# Substitutions in a minibinder against an HPr kinase/phosphorylase domain protein

The target is a bacterial protein containing an HPr kinase/phosphorylase C-terminal domain. Its binding site consists of a strand available for backbone pairing, nearby nonpolar side chains, and several polar loops.

Target sequence: MSDQKNNANFLSQHGVLINLYNVGILLTGKSGIGKSECVIELLNKGARLVSDDMVIIQNIQGSLVGKAPEQTKELIEIRGIGIINVKEIFGYNSMQDESKIDLVIELISFKENHNYERLGYDTIFMEILNIKVPSIKIPVSPGRSLSTLIEVAVKKLIFER

Starting binder, 63 residues: MNLTPEELKDLYRIAKKFERYMLSDRDGDDPNEMVHVIYVGDEGYVFNFKELKEFVKKYEEEQ

Computed backbone of the complex, before any changes:
Amino acid sequence: MSDQKNNANFLSQHGVLINLYNVGILLTGKSGIGKSECVIELLNKGARLVSDDMVIIQNIQGSLVGKAPEQTKELIEIRGIGIINVKEIFGYNSMQDESKIDLVIELISFKENHNYERLGYDTIFMEILNIKVPSIKIPVSPGRSLSTLIEVAVKKLIFER
Amino acid sequence: MNLTPEELKDLYRIAKKFERYMLSDRDGDDPNEMVHVIYVGDEGYVFNFKELKEFVKKYEEEQ
Repeated sequence: MSDQKNNANFLSQHGVLINLYNVGILLTGKSGIGKSECVIELLNKGARLVSDDMVIIQNIQGSLVGKAPEQTKELIEIRGIGIINVKEIFGYNSMQDESKIDLVIELISFKENHNYERLGYDTIFMEILNIKVPSIKIPVSPGRSLSTLIEVAVKKLIFER
Repeated sequence: MNLTPEELKDLYRIAKKFERYMLSDRDGDDPNEMVHVIYVGDEGYVFNFKELKEFVKKYEEEQ
């Protein structure tokens, strides 16, 4: 069989790729968990959208680089509003053609029987195309702004470099 | 895979979209040489293109 998963140099990843403070963030999580609202808030904070819904990821000389499918560039779907063009709404500088992936943020459902107190102490890595990427799981809870938590996580990453 | 009916519908919706993008992208890389990762619930599910197409077909046959 010439068609094997282990030979892939590209993957298509369900999620959002956004760049904030020159840090590439791959945002994952189930539909309806709040990704689109979080992205809108981050765009208002000066983030740049690379791709919504599907991220095409390639390992280029040891770096993970993500981009949008050509059919969906500049577009984001917002529940209750529909498909919008990010460039038209947020301006020319709100888009970015591609970005390195520096951080994975996994939005997960809050589970009462889980101990979340130690989540921020342990560095976790996700392996994507043989590259280890720092990964943070953020339980979604009422009353906390995901965009603010992500911004803090990005600033912490920058400070610790 | 132990998905609720709602989760299975979400997986189908996303898988169908991925299939459509890959079939319509004539200038891109061969989808048979890609790995496709779809998040449903708190889990990432990994497909090659044959598995993706088979899942989509099976789900539609059950409609």

The binder's first strand pairs with target Ser12 and His14, while its first helix lies across target His14, Asp53 and Met54. Each mutant is made from the working design, the best-ranked binder so far, and all substitutions are in the binder. Binding was never measured; every structure and outcome here is a computed prediction.

## Glutamate 33 to aspartate, asparagine 48 to leucine

Both positions lie in loops. Glu33 grazes target Ala8, Asn9 and Phe10, while Asn48 has no consistent partner. In this mutant, predicted recognition of the target is far poorer than in the starting design. No reliable complex emerges, and the sparse original contacts do not explain why.

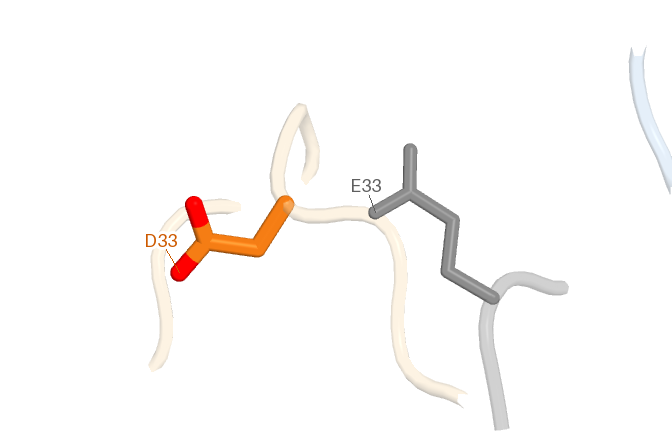
Glutamate 33 to aspartate, overlaid on the earlier pose, with the old side chain gray and the new orange; target residues, blue in other close-ups, are too distant to appear. Each close-up shows one of several predicted models, with close polar atoms joined by dashes; the discussion ignores those that don't recur across predictions.

## Aspartate 29 to leucine

Loop residue Asp29 rests against target Phe10. Set against the working design, the mutant is a stronger predicted binder and replaces it. Leu29 reaches both Phe10 and Ile56 of the target, a nonpolar patch that probably suits leucine better than a carboxylate. Binder Asp27 and Asp42 also gain hydrogen bonds.

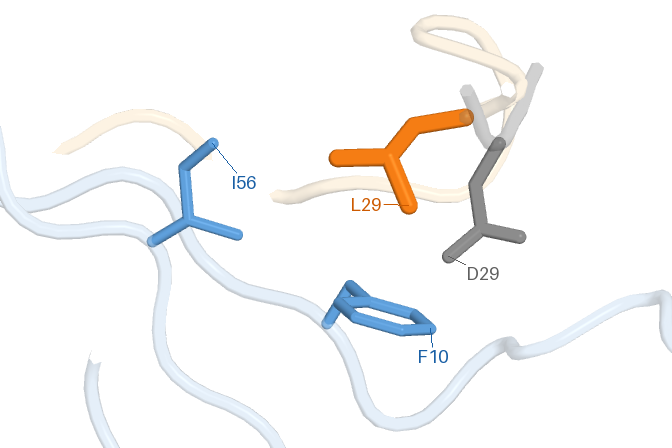
Aspartate 29 to leucine, with target Phe10 and Ile56.

## Valine 37 to isoleucine, valine 40 to isoleucine

In the first strand, Val37 touches target Leu11 and Gln13 and pairs with the backbone of Ser12 and His14; Val40 brushes target Lys30. Calculations indicate that the substitutions disfavor complex formation, and they are dropped. Ile37 retains only the Leu11 and Ser12 contacts, suggesting that extra bulk disturbs the strand pairing, although position 40 may contribute.

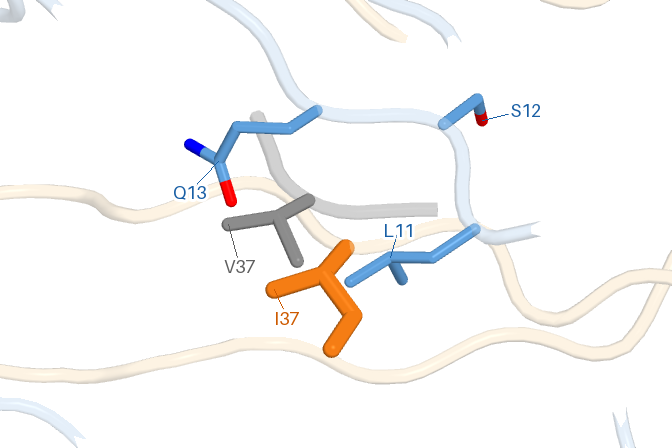
Valine 37 to isoleucine, with target Leu11, Ser12 and Gln13.

## Tyrosine 21 to isoleucine, serine 24 to lysine

On the first helix, Tyr21 contacts target Met54, Gln71 and Thr72, and Ser24 hydrogen-bonds to Gln71. Relative to the working design, predicted binding improves, so both substitutions are kept. Ile21 meets target Met54, Pro69 and Thr72 and preserves a backbone hydrogen bond to Gln71, which Lys24 only grazes. Binder Asp42 gains a salt bridge to target Lys111. Isoleucine may fit this largely nonpolar surface better, but its effect is not isolated.

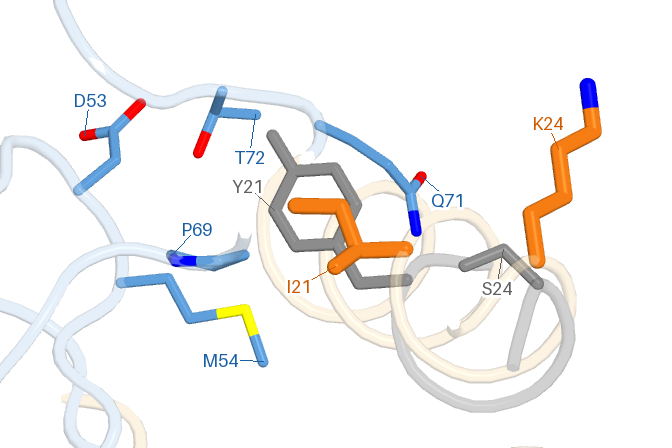
Tyrosine 21 to isoleucine and serine 24 to lysine, with target Asp53, Met54, Pro69, Gln71 and Thr72.

## Lysine 17 to serine, leucine 29 to histidine, histidine 36 to methionine

Helical Lys17 forms a salt bridge with target Asp53, Leu29 covers target Phe10 and Ile56, and strand residue His36 hydrogen-bonds to target Ser12. The mutant is predicted to bind far less strongly and is set aside. It cannot be placed reliably, plausibly because charge pairing, nonpolar packing and hydrogen bonding are disturbed together.

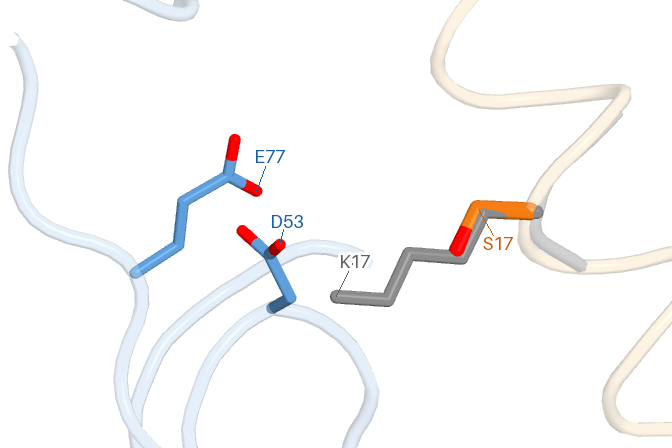
Lysine 17 to serine, overlaid on the earlier pose, with target Asp53 and Glu77.

## Lysine 24 to alanine, histidine 36 to phenylalanine, glycine 41 to alanine

Lys24 and loop residue Gly41 lightly touch target Gln71 and Lys30, respectively, while His36 bonds to target Ser12. Modelled recognition is far poorer than in the working design, and the bound arrangement is uncertain. Phenylalanine cannot supply histidine's side-chain hydrogen bond, which is one possible cause.

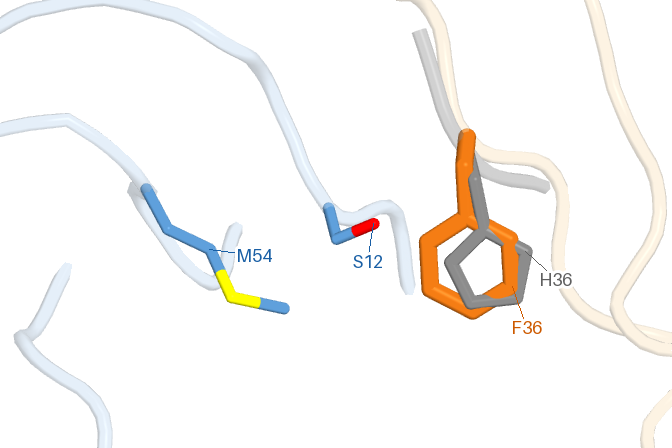
Histidine 36 to phenylalanine, overlaid on the earlier pose, with target Ser12 and Met54.

## Isoleucine 21 to histidine, aspartate 42 to tyrosine

Ile21 sits against target Met54, Pro69 and Thr72, and loop residue Asp42 engages target Ile108, Ser109 and Lys111. Set against the working design, this mutant is a far weaker predicted binder. His21 keeps only Met54, and Tyr42 finds no stable partner. Losses at either site could account for the decline.

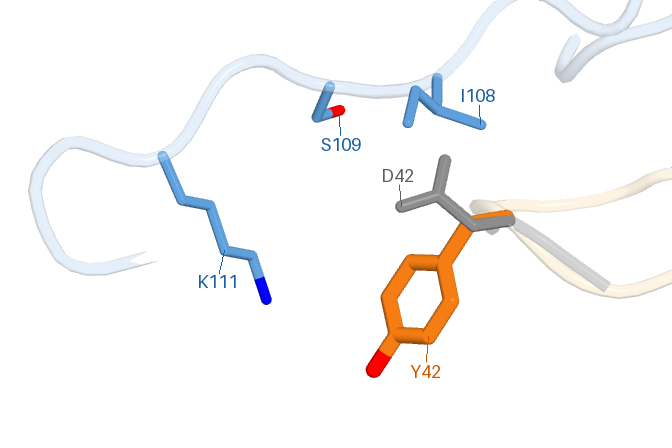
Aspartate 42 to tyrosine, with target Ile108, Ser109 and Lys111.

## Isoleucine 21 to lysine, leucine 29 to phenylalanine

Ile21 and Leu29 cover the nonpolar patches around target Met54 and Phe10. Calculations indicate that replacing them this way strongly disfavors complex formation. Lys21 gains a salt bridge to target Asp53 but loses Pro69, Gln71 and Thr72; Phe29 keeps leucine's partners and adds target Lys67. The new contacts apparently cannot make up for the aliphatic residues' fit.

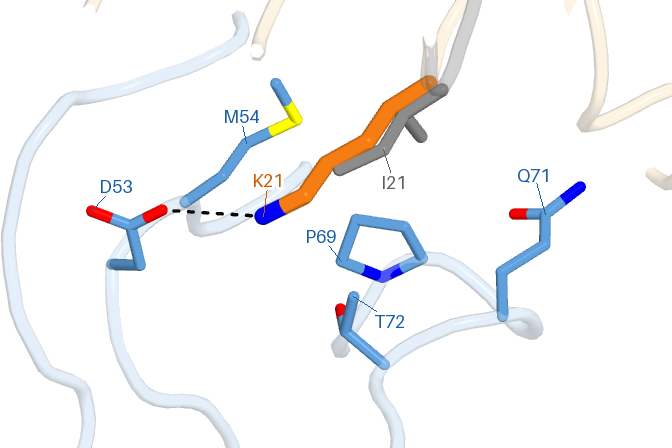
Isoleucine 21 to lysine, with target Asp53, Met54, Pro69, Gln71 and Thr72.

## Valine 35 to alanine, glycine 44 to aspartate

Val35 pairs through its backbone with target Ser12, while Gly44, in the second strand, makes no lasting contact. Predicted binding improves, and this mutant becomes the working design. Ala35 keeps the pairing and touches target Lys5, and Asp44 skims target Gln13. Elsewhere, binder Asp27 gains a salt bridge to target Lys67 as Asp42 loses its bridge to target Lys111. Position 35 may need only its backbone, though either substitution could be responsible.

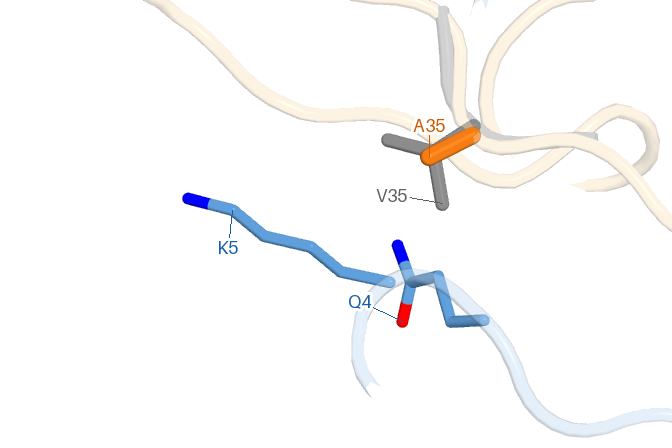
Valine 35 to alanine, with target Gln4 and Lys5.

## Aspartate 10 to methionine

Asp10, on the first helix, makes marginal contact with target Ser31. The mutant is expected to bind less strongly, so aspartate stays. Met10 has no regular partner, and despite some gains elsewhere, binder Tyr39 loses its backbone hydrogen bond to target His14. A short polar side chain probably suits the neighborhood of Ser31 better.

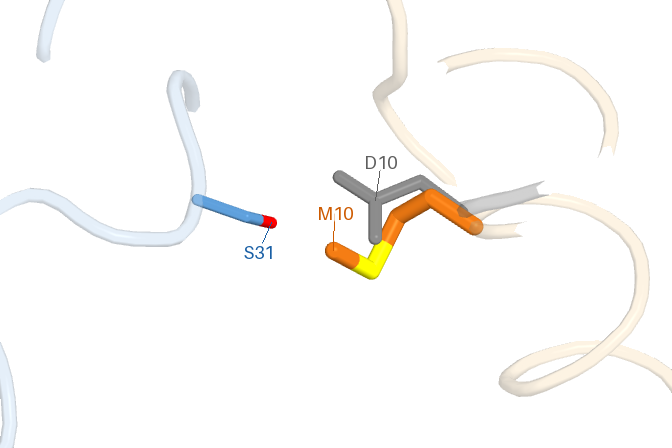
Aspartate 10 to methionine, with target Ser31.

## Isoleucine 21 to valine, aspartate 44 to glutamate, asparagine 48 to threonine

Ile21 lies against target Met54 and Pro69, whereas Asp44 and Asn48 just reach target Gln13 and Gln4, respectively. Predicted recognition is far poorer than in the working design. The binder docks differently, with Val21 pairing with the backbone of target Ser12 and the other two residues disengaged. Valine may be too small for the original patch, but the cause is not isolated.

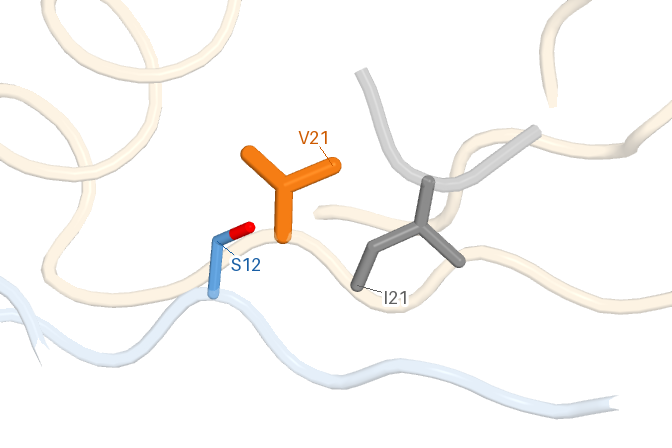
Isoleucine 21 to valine, with the old binder overlaid on the new pose beside target Ser12.

## Aspartate 10 to leucine, asparagine 48 to leucine

Asp10 and Asn48 make only glancing contact with target Ser31 and Gln4. Against the working design, the mutant is a far weaker computed binder, with no dependable placement. Both mutants carrying Leu48 fare badly, but neither tests it alone, and the contacts offer little explanation.

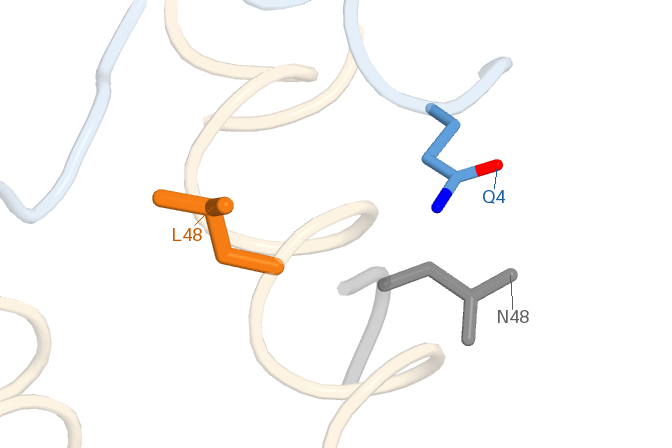
Asparagine 48 to leucine, overlaid on the earlier pose, with target Gln4.

## Aspartate 42 to asparagine, phenylalanine 47 to leucine, glutamate 51 to aspartate

Asp42 touches target Ile108 and hydrogen-bonds to Ser109. Phe47, in the second strand, and Glu51, in the second helix, graze target Gln4. Calculations indicate that the substitutions are roughly neutral, and they are not retained. Asn42 bonds to target Glu112 instead, perhaps compensating for its lost contacts, while Leu47 and Asp51 have no steady partners.

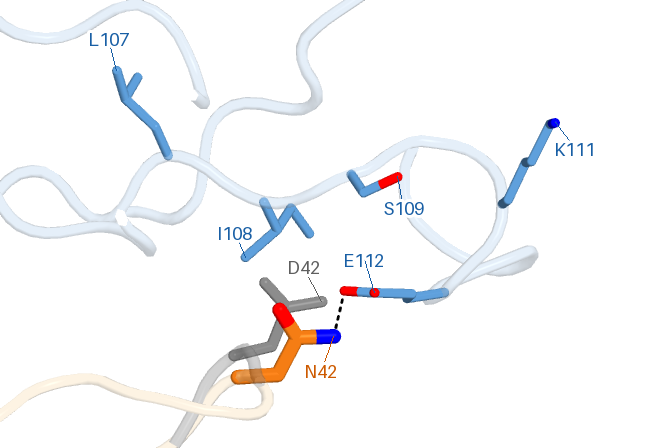
Aspartate 42 to asparagine, with target Leu107, Ile108, Ser109, Lys111 and Glu112.

## Histidine 36 to serine, isoleucine 38 to glutamate

In the first strand, His36 bonds to target Ser12 and Ile38 brushes target His14. Relative to the working design, predicted binding deteriorates sharply. The new residues scarcely reach those partners, and although binder Glu33 gains hydrogen bonds, helical Ile14, Lys17 and Phe18 lose packing contacts. Histidine may provide a combination of reach and polarity that serine, methionine and phenylalanine lack, though none is tested alone.

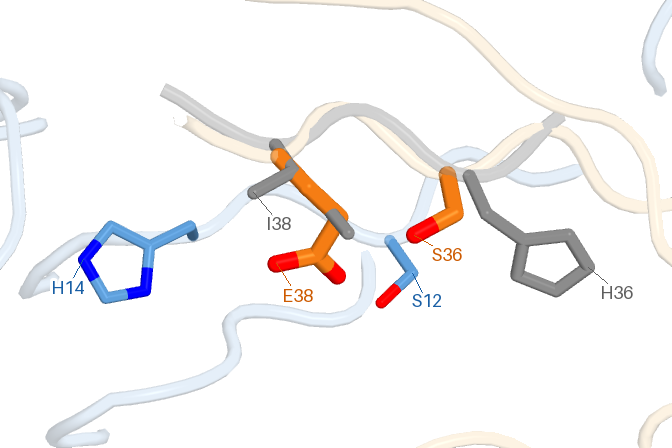
Histidine 36 to serine and isoleucine 38 to glutamate, with target Ser12 and His14.

## Aspartate 25 to glutamate, phenylalanine 47 to glutamine

Loop residue Asp25 skirts target Pro69 and Gln71, and Phe47 grazes target Gln4. The mutant is predicted to bind far less strongly and yields no trustworthy complex. These faint contacts do not explain the loss; Phe47 might instead support the binder's own fold.

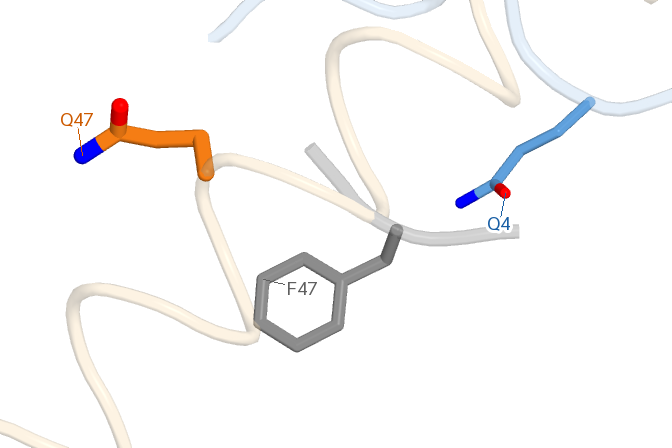
Phenylalanine 47 to glutamine, overlaid on the earlier pose, with target Gln4.

## Lysine 24 to serine, arginine 26 to lysine, alanine 35 to glycine

Lys24 now rests on target Gln71, loop residue Arg26 has no regular partner, and Ala35 contacts target Lys5 and Ser12. Predicted recognition improves over the working design, and all three substitutions are kept. Gly35 preserves the backbone pairing, while Ser24 and Lys26 lightly touch target Gln71 and Glu70. Binder Asp27 trades its salt bridge for packing against target Ile56 and Pro69 and a hydrogen bond to the Glu70 backbone, so a better-seated loop may explain the gain.

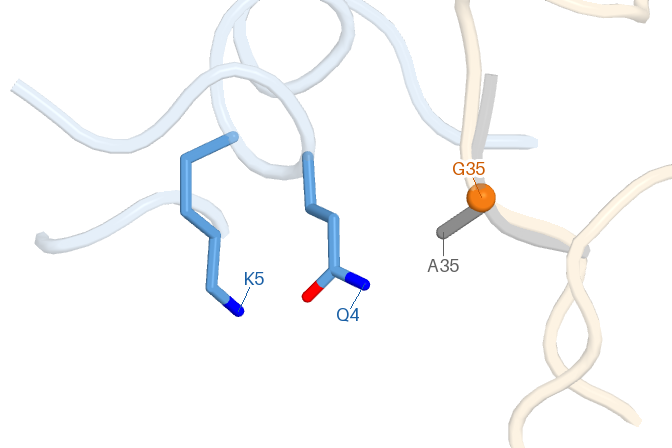
Alanine 35 to glycine, with target Gln4 and Lys5.

## The final design and what the target favors

This last mutant is the best overall and is predicted to bind far better than the start. It carries Ile21, Lys26, Leu29, Gly35 and Asp44, with position 24 back at serine.

Final sequence: MNLTPEELKDLYRIAKKFERIMLSDKDGLDPNEMGHVIYVGDEDYVFNFKELKEFVKKYEEEQ

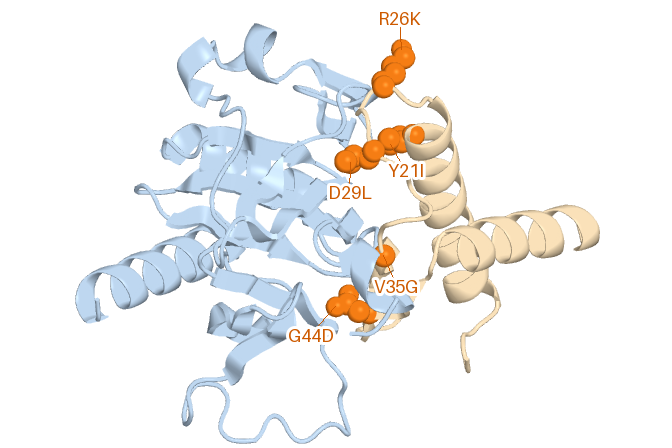
The final complex, with the target pale blue, the binder pale orange, and side chains that differ from the start as orange spheres.

The predictions favor a binder strand paired with target Ser12 and His14, with a small residue at 35, a hydrogen-bonding histidine at 36 and valine at 37. They favor aliphatic side chains on either flank: Leu29 against target Phe10 and Ile56, the only gain traced to a single substitution, and Ile21 against target Met54 and Pro69. Binder Ile14, Phe18, Met34 and Tyr39 add packing, though they are never varied.

Polar residues complete the modelled interface: Asp10 bonds to target Ser31, Lys17 pairs with target Asp53, and Asp42 bonds to target Ser109, with asparagine apparently tolerated at 42. The predictions argue against a nonpolar residue at 10 and, less certainly because the substitutions come in groups, against polar or smaller residues at 21, added bulk at 37 or 42, and replacing Lys17 or His36.